The target was the F5/8 type C domain-containing protein of Diacronema lutheri.

Target sequence: MSDNLASAENGGQALIATSWDQAHPPEHAIDGDDATFWVTTGMFPQELVVTLPASSAVARVMLRSVGIRRISIHACPTEQPGAYDTVLPETEIADGAGSRQSEVFTVKMEAVRHVKLVIHAGWDHFVAVNDIRLDGRKLD

Starting nanobody, numbered sequentially rather than by an antibody scheme: QVQLQESGGGLVQAGGSLRLSCAASGSKISKLIAGWYRQAPGKQREFVAISLEGSTDYAGSVKGRFTISRDNAKNTVYLQMNSLEPEDTAVYYCNVLKGMRLYWGQGTQVTVSA

Computed backbone of the complex, before any changes:
């Protein structure tokens, strides 16, 4: 069973989020709790940066959400956040008529410290992100 | 399972007021994100108002005229609509987010005559 490199239990941190409300902070996207979520409260685009505790190789990003319409994913290899490389170009996710979205993206992050999700558009006024999982391995 | 029932729509003259209600059953909605949306004939559904725990937001076209509120004892969300204009004519829908799923009501018609 692969471990989620992004989880707060494994040392992941929600470093930056462009918006949230008090009941739905960005940490809820990586806490492993099916009942919690991060919610956006401003205009698109919205961003969330997840920081890993060690440089890692990531092959899959798994995402559970409501309302995301267009998303891209970017990676930064340096300990201090800096330049990001695109690892998933802008991708449309089906609405699901308000049902939970469950996506698995194959990516190539050979050495990453920060993963940025950019939500370019929603199907409605907001999006909710329940779970972000980064499947891969820590580098030594 | 949340069921939502809108009511309070009707015909009103420009400058008038209406209060819409969104009554919920099957689950408490007091801490859920709830919103109001509207759809005029031939147009896309558009955002009107949203209530989160501790905050609210409004579409620019209704800000200052409409107010979203809650009555937790009645498990109901309201939309108070003041200074109504003909362009507010639409079917109004409420929704809530529960268990990472949006639940919608069937809508209530609001018609604002000149």
């Amino acid at each position: 069973m692969s471990d989620n490199l992004a989880s707060a239990e494994n040392g992941g941190q929600a470093l930056i989020a462009t918006s949230w409300d008090q009941a739905h902070p960005p940490e809820h996207a990586i806490d492993g709790d099916d009942a919690t979520f991060w919610v956006t409260t401003g205009m698109f685009p919205q961003e969330l940066v997840v920081t890993l505790p060690a440089s890692s190789a990531v092959a899959r990003v798994m995402l559970r959400s409501v309302g995301i319409r267009r998303i891209s994913i970017h990676a930064c290899p340096t300990e201090q956040p800096g330049a990001y490389d695109t690892v998933l170009p802008e991708t449309e996710i089906a609405d699901g008529a308000g049902s939970r979205q469950s996506e698995v993206f194959t990516v190539k992050m050979e050495a990453v410290r920060h993963v940025k999700l950019v939500i370019h558009a929603g199907w409605d006024h907001f999006v909710a992100v329940n779970d972000i999982r980064l499947d891969g391995r820590k580098l030594d | 399972q949340v069921q939502l029932q809108e009511s309070g729509g009707g015909l009103v003259q420009a400058g008038g007021s209406l209060r819409l209600s969104c009554a919920a059953s099957g689950s408490k909605i007091s801490k859920l994100i709830a919103g109001w949306y509207r759809q005029a004939p031939g147009k896309q559904r558009e955002f009107v108002a949203i209530s989160l725990e501790g905050s609210t937001d409004y579409a620019g076209s209704v800000k200052g005229r409409f107010t979203i509120s809650r009555d937790n004892a009645k498990n109901t969300v309201y939309l108070q609509m003041n200074s109504l204009e003909p362009e507010d004519t639409a079917v109004y829908y409420c929704n809530v987010l529960k268990g990472m799923r949006l639940y919608w009501g069937q809508g209530t018609q609001v018609t604002v005559s000149a």

All structures and effects on binding described here were computed by a prediction model, not measured in a laboratory.

The first step was L102T, in the binder's CDR3, where leucine touched the target's Val66 and Gly98 and shared a backbone hydrogen bond with the latter. Predicted affinity was far lower, and no reliable complex emerged. The shorter, more polar threonine probably covered Val66 poorly.

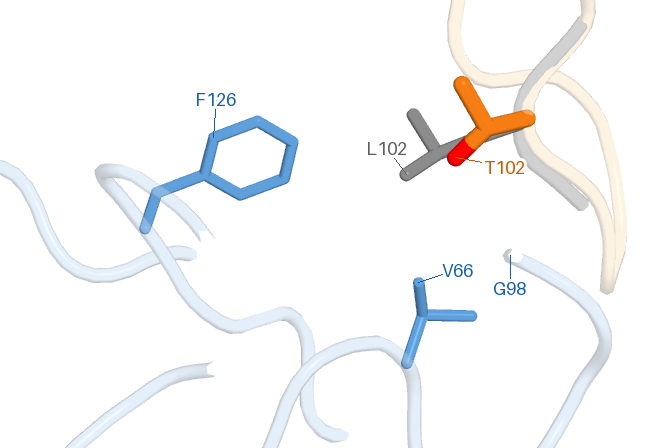
L102T overlaid on the parent's pose near target Val66, Gly98 and Phe126, with the old side chain gray, the new one orange and target residues blue. These views use one predicted model apiece and draw its polar contacts as dashes; the text goes by what most predictions agree on, which may be fewer bonds.

L97I altered a CDR3 leucine resting against the target's Phe37, Val66 and Phe126. Computed binding went down sharply, leaving the binder's placement uncertain. Since isoleucine is equally hydrophobic but branches nearer the backbone, this patch seemed sensitive to shape.

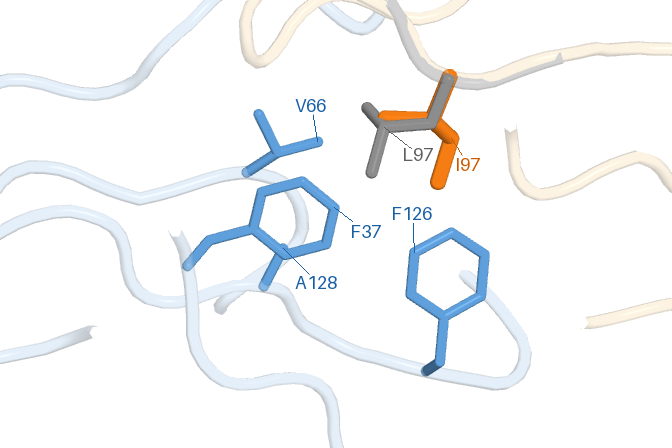
L97I overlaid on the parent's pose near target Phe37, Val66, Phe126 and Ala128.

Next, G99E replaced a CDR3 glycine that grazed the target's Arg100. Predicted binding was weaker. Glutamate made only the same marginal contact, with no salt bridge, so the contacts did not explain the loss.

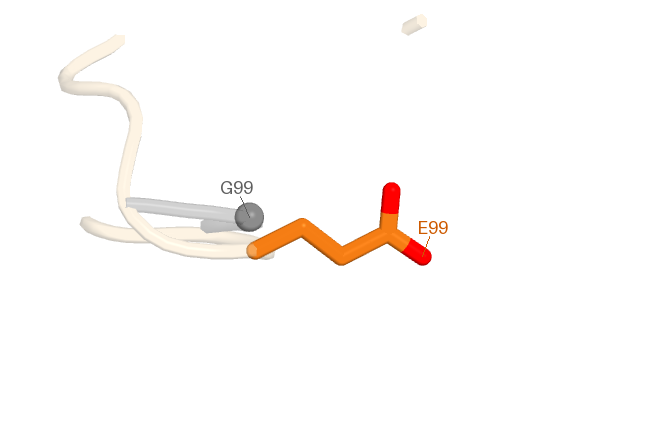
G99E, with no target residue close enough to draw.

In CDR2, D57E lengthened an aspartate hydrogen-bonded to the target's His125. Predicted affinity was higher, and this variant became the parent sequence. Glutamate kept that bond, touched Thr41 and bonded to the backbone of Gly42, presumably because its extra methylene brought this target loop within reach.

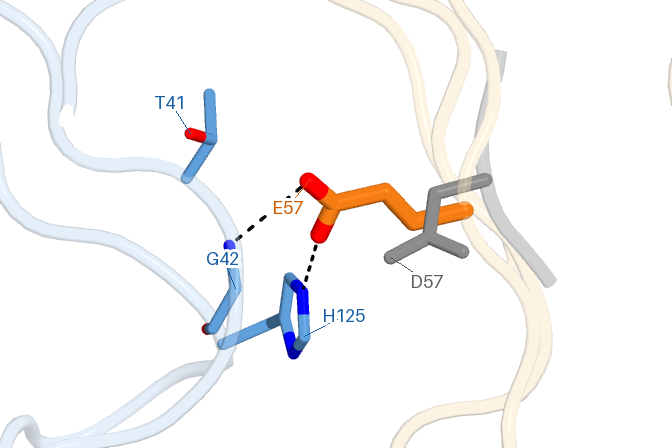
D57E beside target Thr41, Gly42 and His125.

E53P/E57D/L102I shortened that glutamate again, exchanged the leucine on the target's Val66, and replaced CDR2 Glu53, which touched the target's Ala23 and bonded through its backbone to Asp21. The combination was predicted to be severely damaging and yielded no dependable structure. Undoing D57E probably contributed, but the mutations could not be separated.

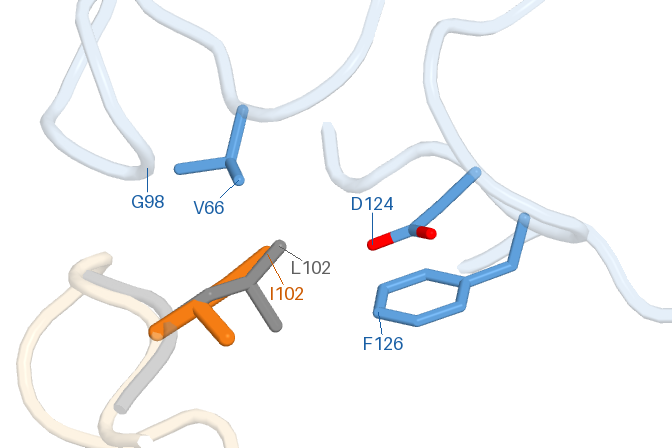
L102I near target Val66, Gly98, Asp124 and Phe126.

G54T added a side chain to a CDR2 glycine with no stable target contact. Computed binding went up greatly, and the mutation entered the parent sequence. Threonine lay against the target's Asp21 and Gln22, hydrogen-bonding to Asp21 through both backbone and side chain, and to the backbone of Gln22. Its small, hydroxyl-bearing side chain appeared well matched to this polar loop.

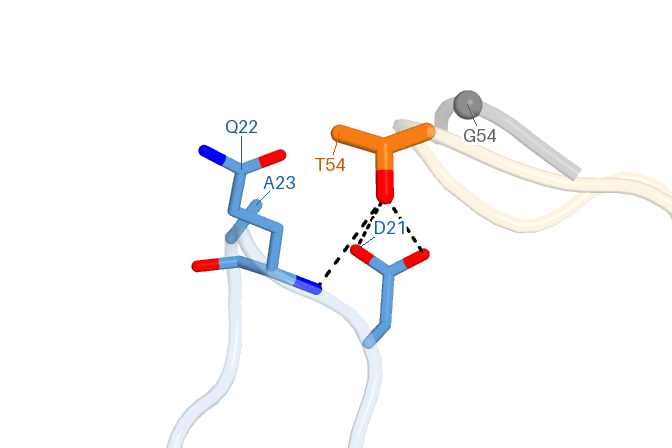
G54T beside target Asp21, Gln22 and Ala23.

E53P was then tested alone, replacing a glutamate that now touched only the target's Ala23. It was predicted to be tolerated, with about the same affinity, and was not retained. Proline contacted Asp21, Ala23 and His24, perhaps offsetting whatever glutamate had supplied.

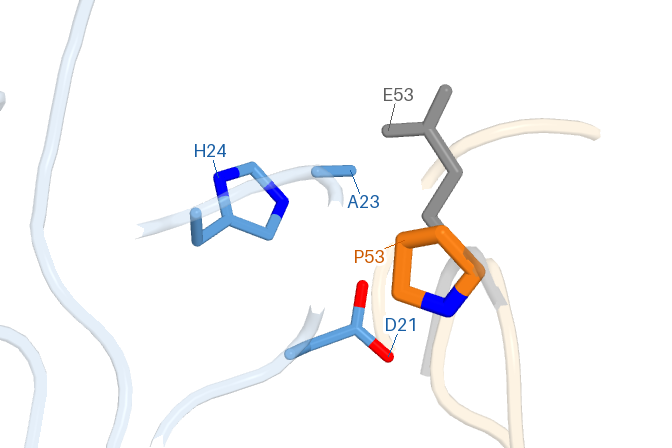
E53P beside target Asp21, Ala23 and His24.

L97V shortened the leucine lying on the target's Phe37, Val66 and Phe126. Predicted binding was much weaker, and the complex could not be placed reliably. Like isoleucine, valine branches at the beta carbon, which apparently suited this site poorly.

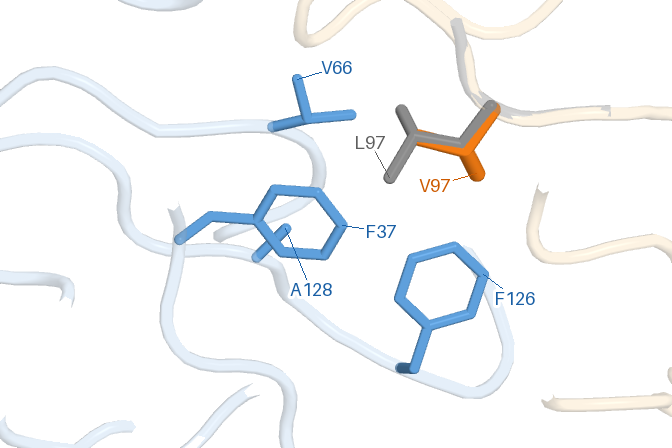
L97V overlaid on the parent's pose near target Phe37, Val66, Phe126 and Ala128.

L52F/E57A/L97E changed that same leucine, the glutamate bonded to the target's Gly42 and His125, and CDR2 Leu52, which touched the target's Asp21 and Thr41. Computed binding fell steeply, with no trustworthy arrangement of the chains. Crowding by phenylalanine, lost hydrogen bonds and a charge on a hydrophobic patch were all plausible causes.

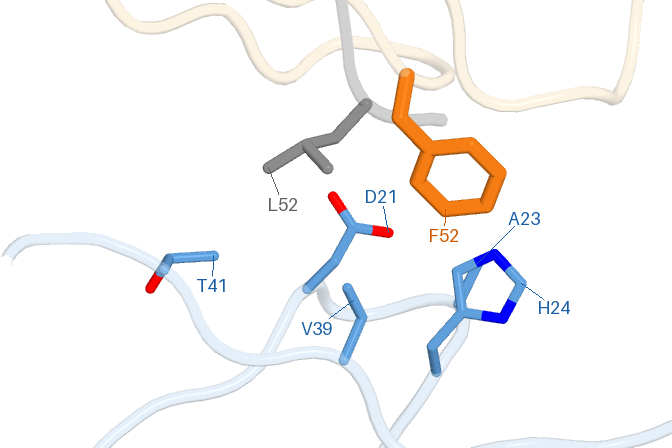
L52F overlaid on the parent's pose near target Asp21, Ala23, His24, Val39 and Thr41.

The next step, L52A, trimmed the leucine between the target's Asp21 and Thr41. Predicted affinity was far lower. Alanine reached only Asp21. Although binder Ser55 gained a backbone bond to Asp21, binder Tyr37 and Ile50 lost the target's His125, and binder Arg45 lost its salt bridge to Asp124. Leucine's bulk may therefore have steadied the wider interface.

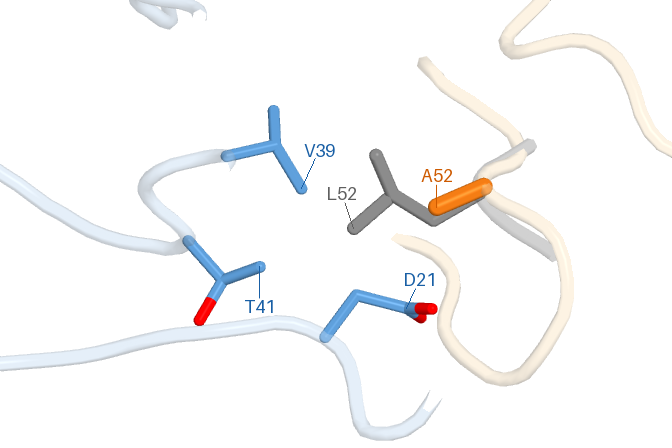
L52A beside target Asp21, Val39 and Thr41.

T54G/T56I/G99E removed the threonine bonded to the target's Asp21 and Gln22 and changed two binder residues without lasting contacts. Predicted binding was much weaker. Gly54 kept only the backbone bond to Asp21, Ile56 engaged nothing, and Glu99 merely brushed the target's Arg100. Binder Ile33 and Ile50 also lost the target's Phe37 and His125, respectively. Reversing G54T was a likely cause, though G99E had also been unfavorable alone.

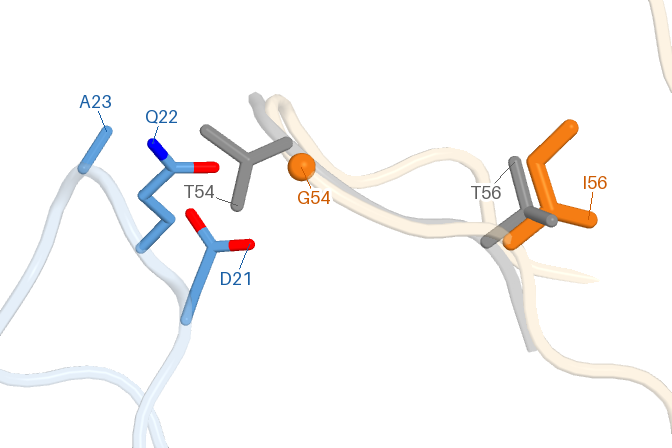
T54G and T56I with target Asp21, Gln22 and Ala23.

G99D placed a shorter acid at the CDR3 glycine, which had no persistent target contact. Computed binding was essentially unchanged, and the parent sequence stayed. Aspartate only skimmed the target's Arg100, as glutamate had, leaving their different outcomes unexplained.

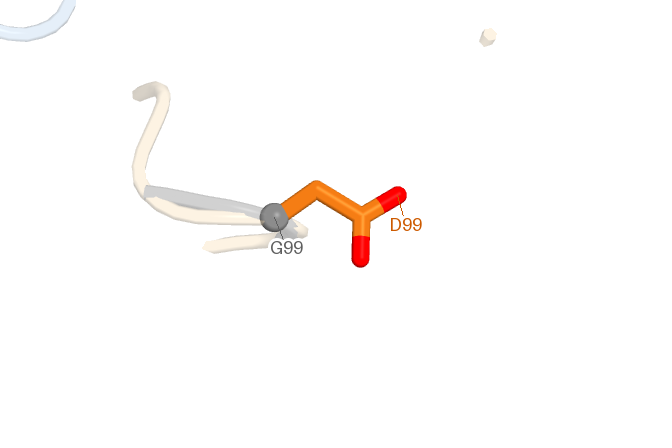
G99D, with no target residue within drawing range.

I50A/L97M/R101Q replaced CDR2 Ile50, which lay on the target's His125 and Phe126, Leu97 on the hydrophobic patch, and CDR3 Arg101, which grazed the target's Val66, Gly98 and Ser99. Together they were predicted to be highly damaging. Met97 kept leucine's contacts and added Ala128, and Gln101 bonded to Ser99, but Ala50 lost hold of the target and binder Leu52 lost Thr41. Uncovering His125 and Phe126 may have outweighed the additions, although no mutation was isolated.

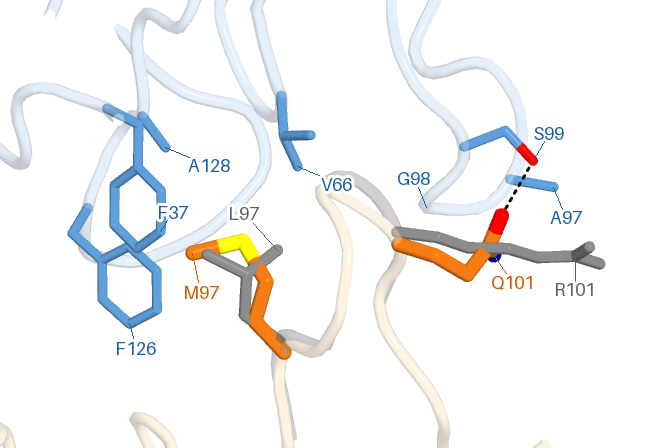
L97M and R101Q with target Phe37, Val66, Ala97, Gly98, Ser99, Phe126 and Ala128.

E53L/L97I/L102Q altered the glutamate beside the target's Ala23 and both CDR3 leucines touching its Val66. Predicted affinity was much lower, and no credible binding mode remained. L97I had been severely unfavorable alone and could have sufficed, so little could be inferred about the others.

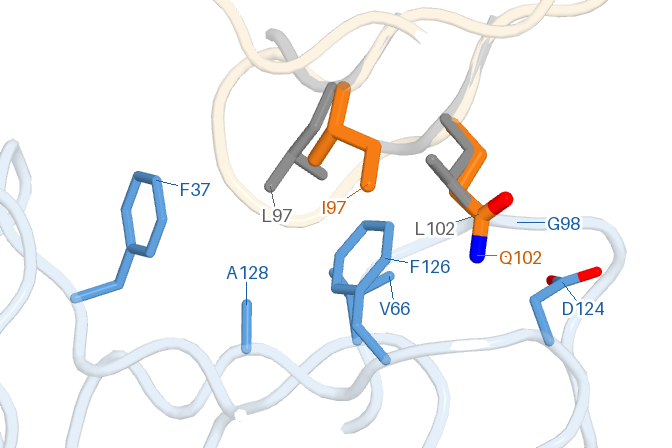
L97I and L102Q overlaid on the parent's pose near target Phe37, Val66, Gly98, Asp124, Phe126 and Ala128.

T56I by itself changed a CDR2 threonine that made no regular target contact. It was predicted to be tolerated, without advantage, and was not carried forward. Binder Glu53 gained a hydrogen bond to the target's His24, and Ser55 a backbone bond to Asp21, but isoleucine itself stayed clear of the target, which probably explained the indifference.

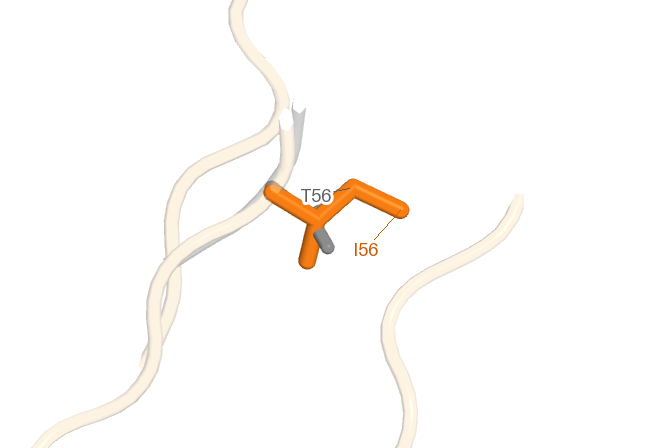
T56I, with no target residue near enough to show.

L52G/E53R/L102R removed the side chain touching the target's Asp21 and Thr41, reversed the charge beside Ala23, and put arginine in place of the leucine on Val66. Computed binding went down heavily, and the binder's position was unresolved. Both leucines had proved sensitive to single substitutions, so either loss might have been responsible.

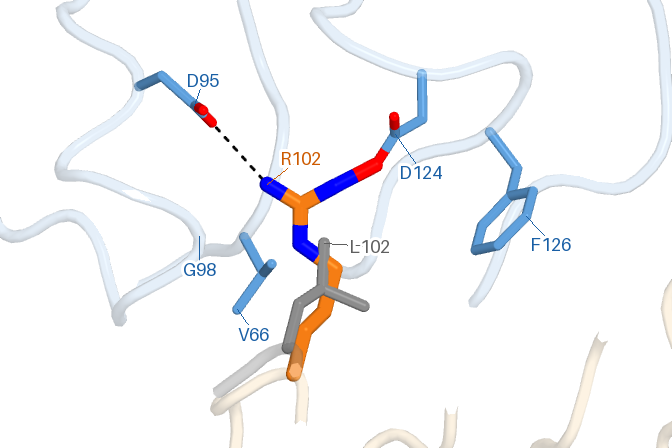
L102R near target Val66, Asp95, Gly98, Asp124 and Phe126.

K31G/E53P/G99D combined changes at a CDR1 lysine and the CDR3 glycine, neither in steady contact, with replacement of the glutamate beside the target's Ala23. Predicted binding was stronger, and all three entered the parent sequence. Pro53 touched the target's Asp21, Ala23 and His24, Asp99 grazed Arg100, Gly31 made no stable contact, and binder Leu52 lost Thr41. E53P and G99D had each been neutral and K31G was never tested alone, so the gain could not be assigned to one mutation.

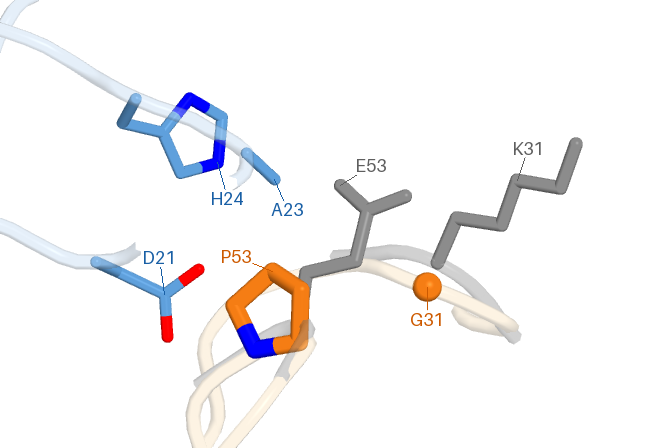
E53P and K31G with target Asp21, Ala23 and His24.

This variant, K31G/E53P/G54T/D57E/G99D relative to the start, was the best overall, with a confidently modelled interface and far higher predicted affinity than the starting nanobody.

Final sequence: QVQLQESGGGLVQAGGSLRLSCAASGSKISGLIAGWYRQAPGKQREFVAISLPTSTEYAGSVKGRFTISRDNAKNTVYLQMNSLEPEDTAVYYCNVLKDMRLYWGQGTQVTVSA

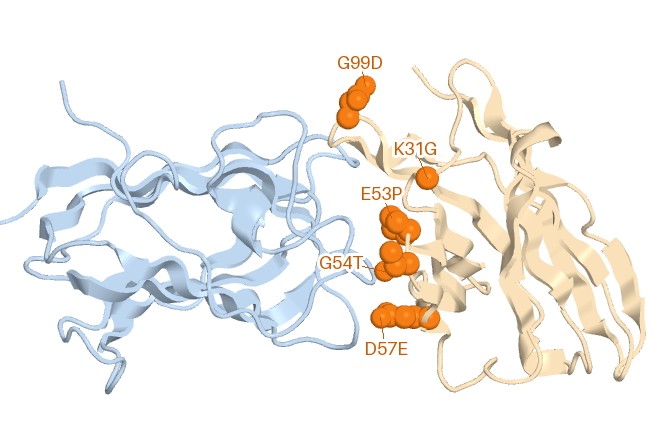
The final complex, with the target pale blue, the binder pale orange and side chains differing from the start as orange spheres.

Overall, the predictions favored hydrophobic coverage of the target's Phe37, Val39, Val66 and Phe126, bordered by well-placed hydrogen bonds. Leucine was preferred at binder positions 52, 97 and 102. Binder Ile33, Ile50 and Met100 completed the coverage, while framework Tyr37, Arg45, Phe47 and Trp104 met the target's Asp124 and His125, though none of these was varied alone. The clearest predicted gains came from threonine at binder position 54, bonding to the target's Asp21, and glutamate at 57, reaching its Gly42 and His125. Binder positions 53 and 56 accepted proline and isoleucine, respectively. The predictions argued against beta-branched residues at 97 or 102, a very small side chain at 52, and glutamate at 99, where glycine or aspartate fared better.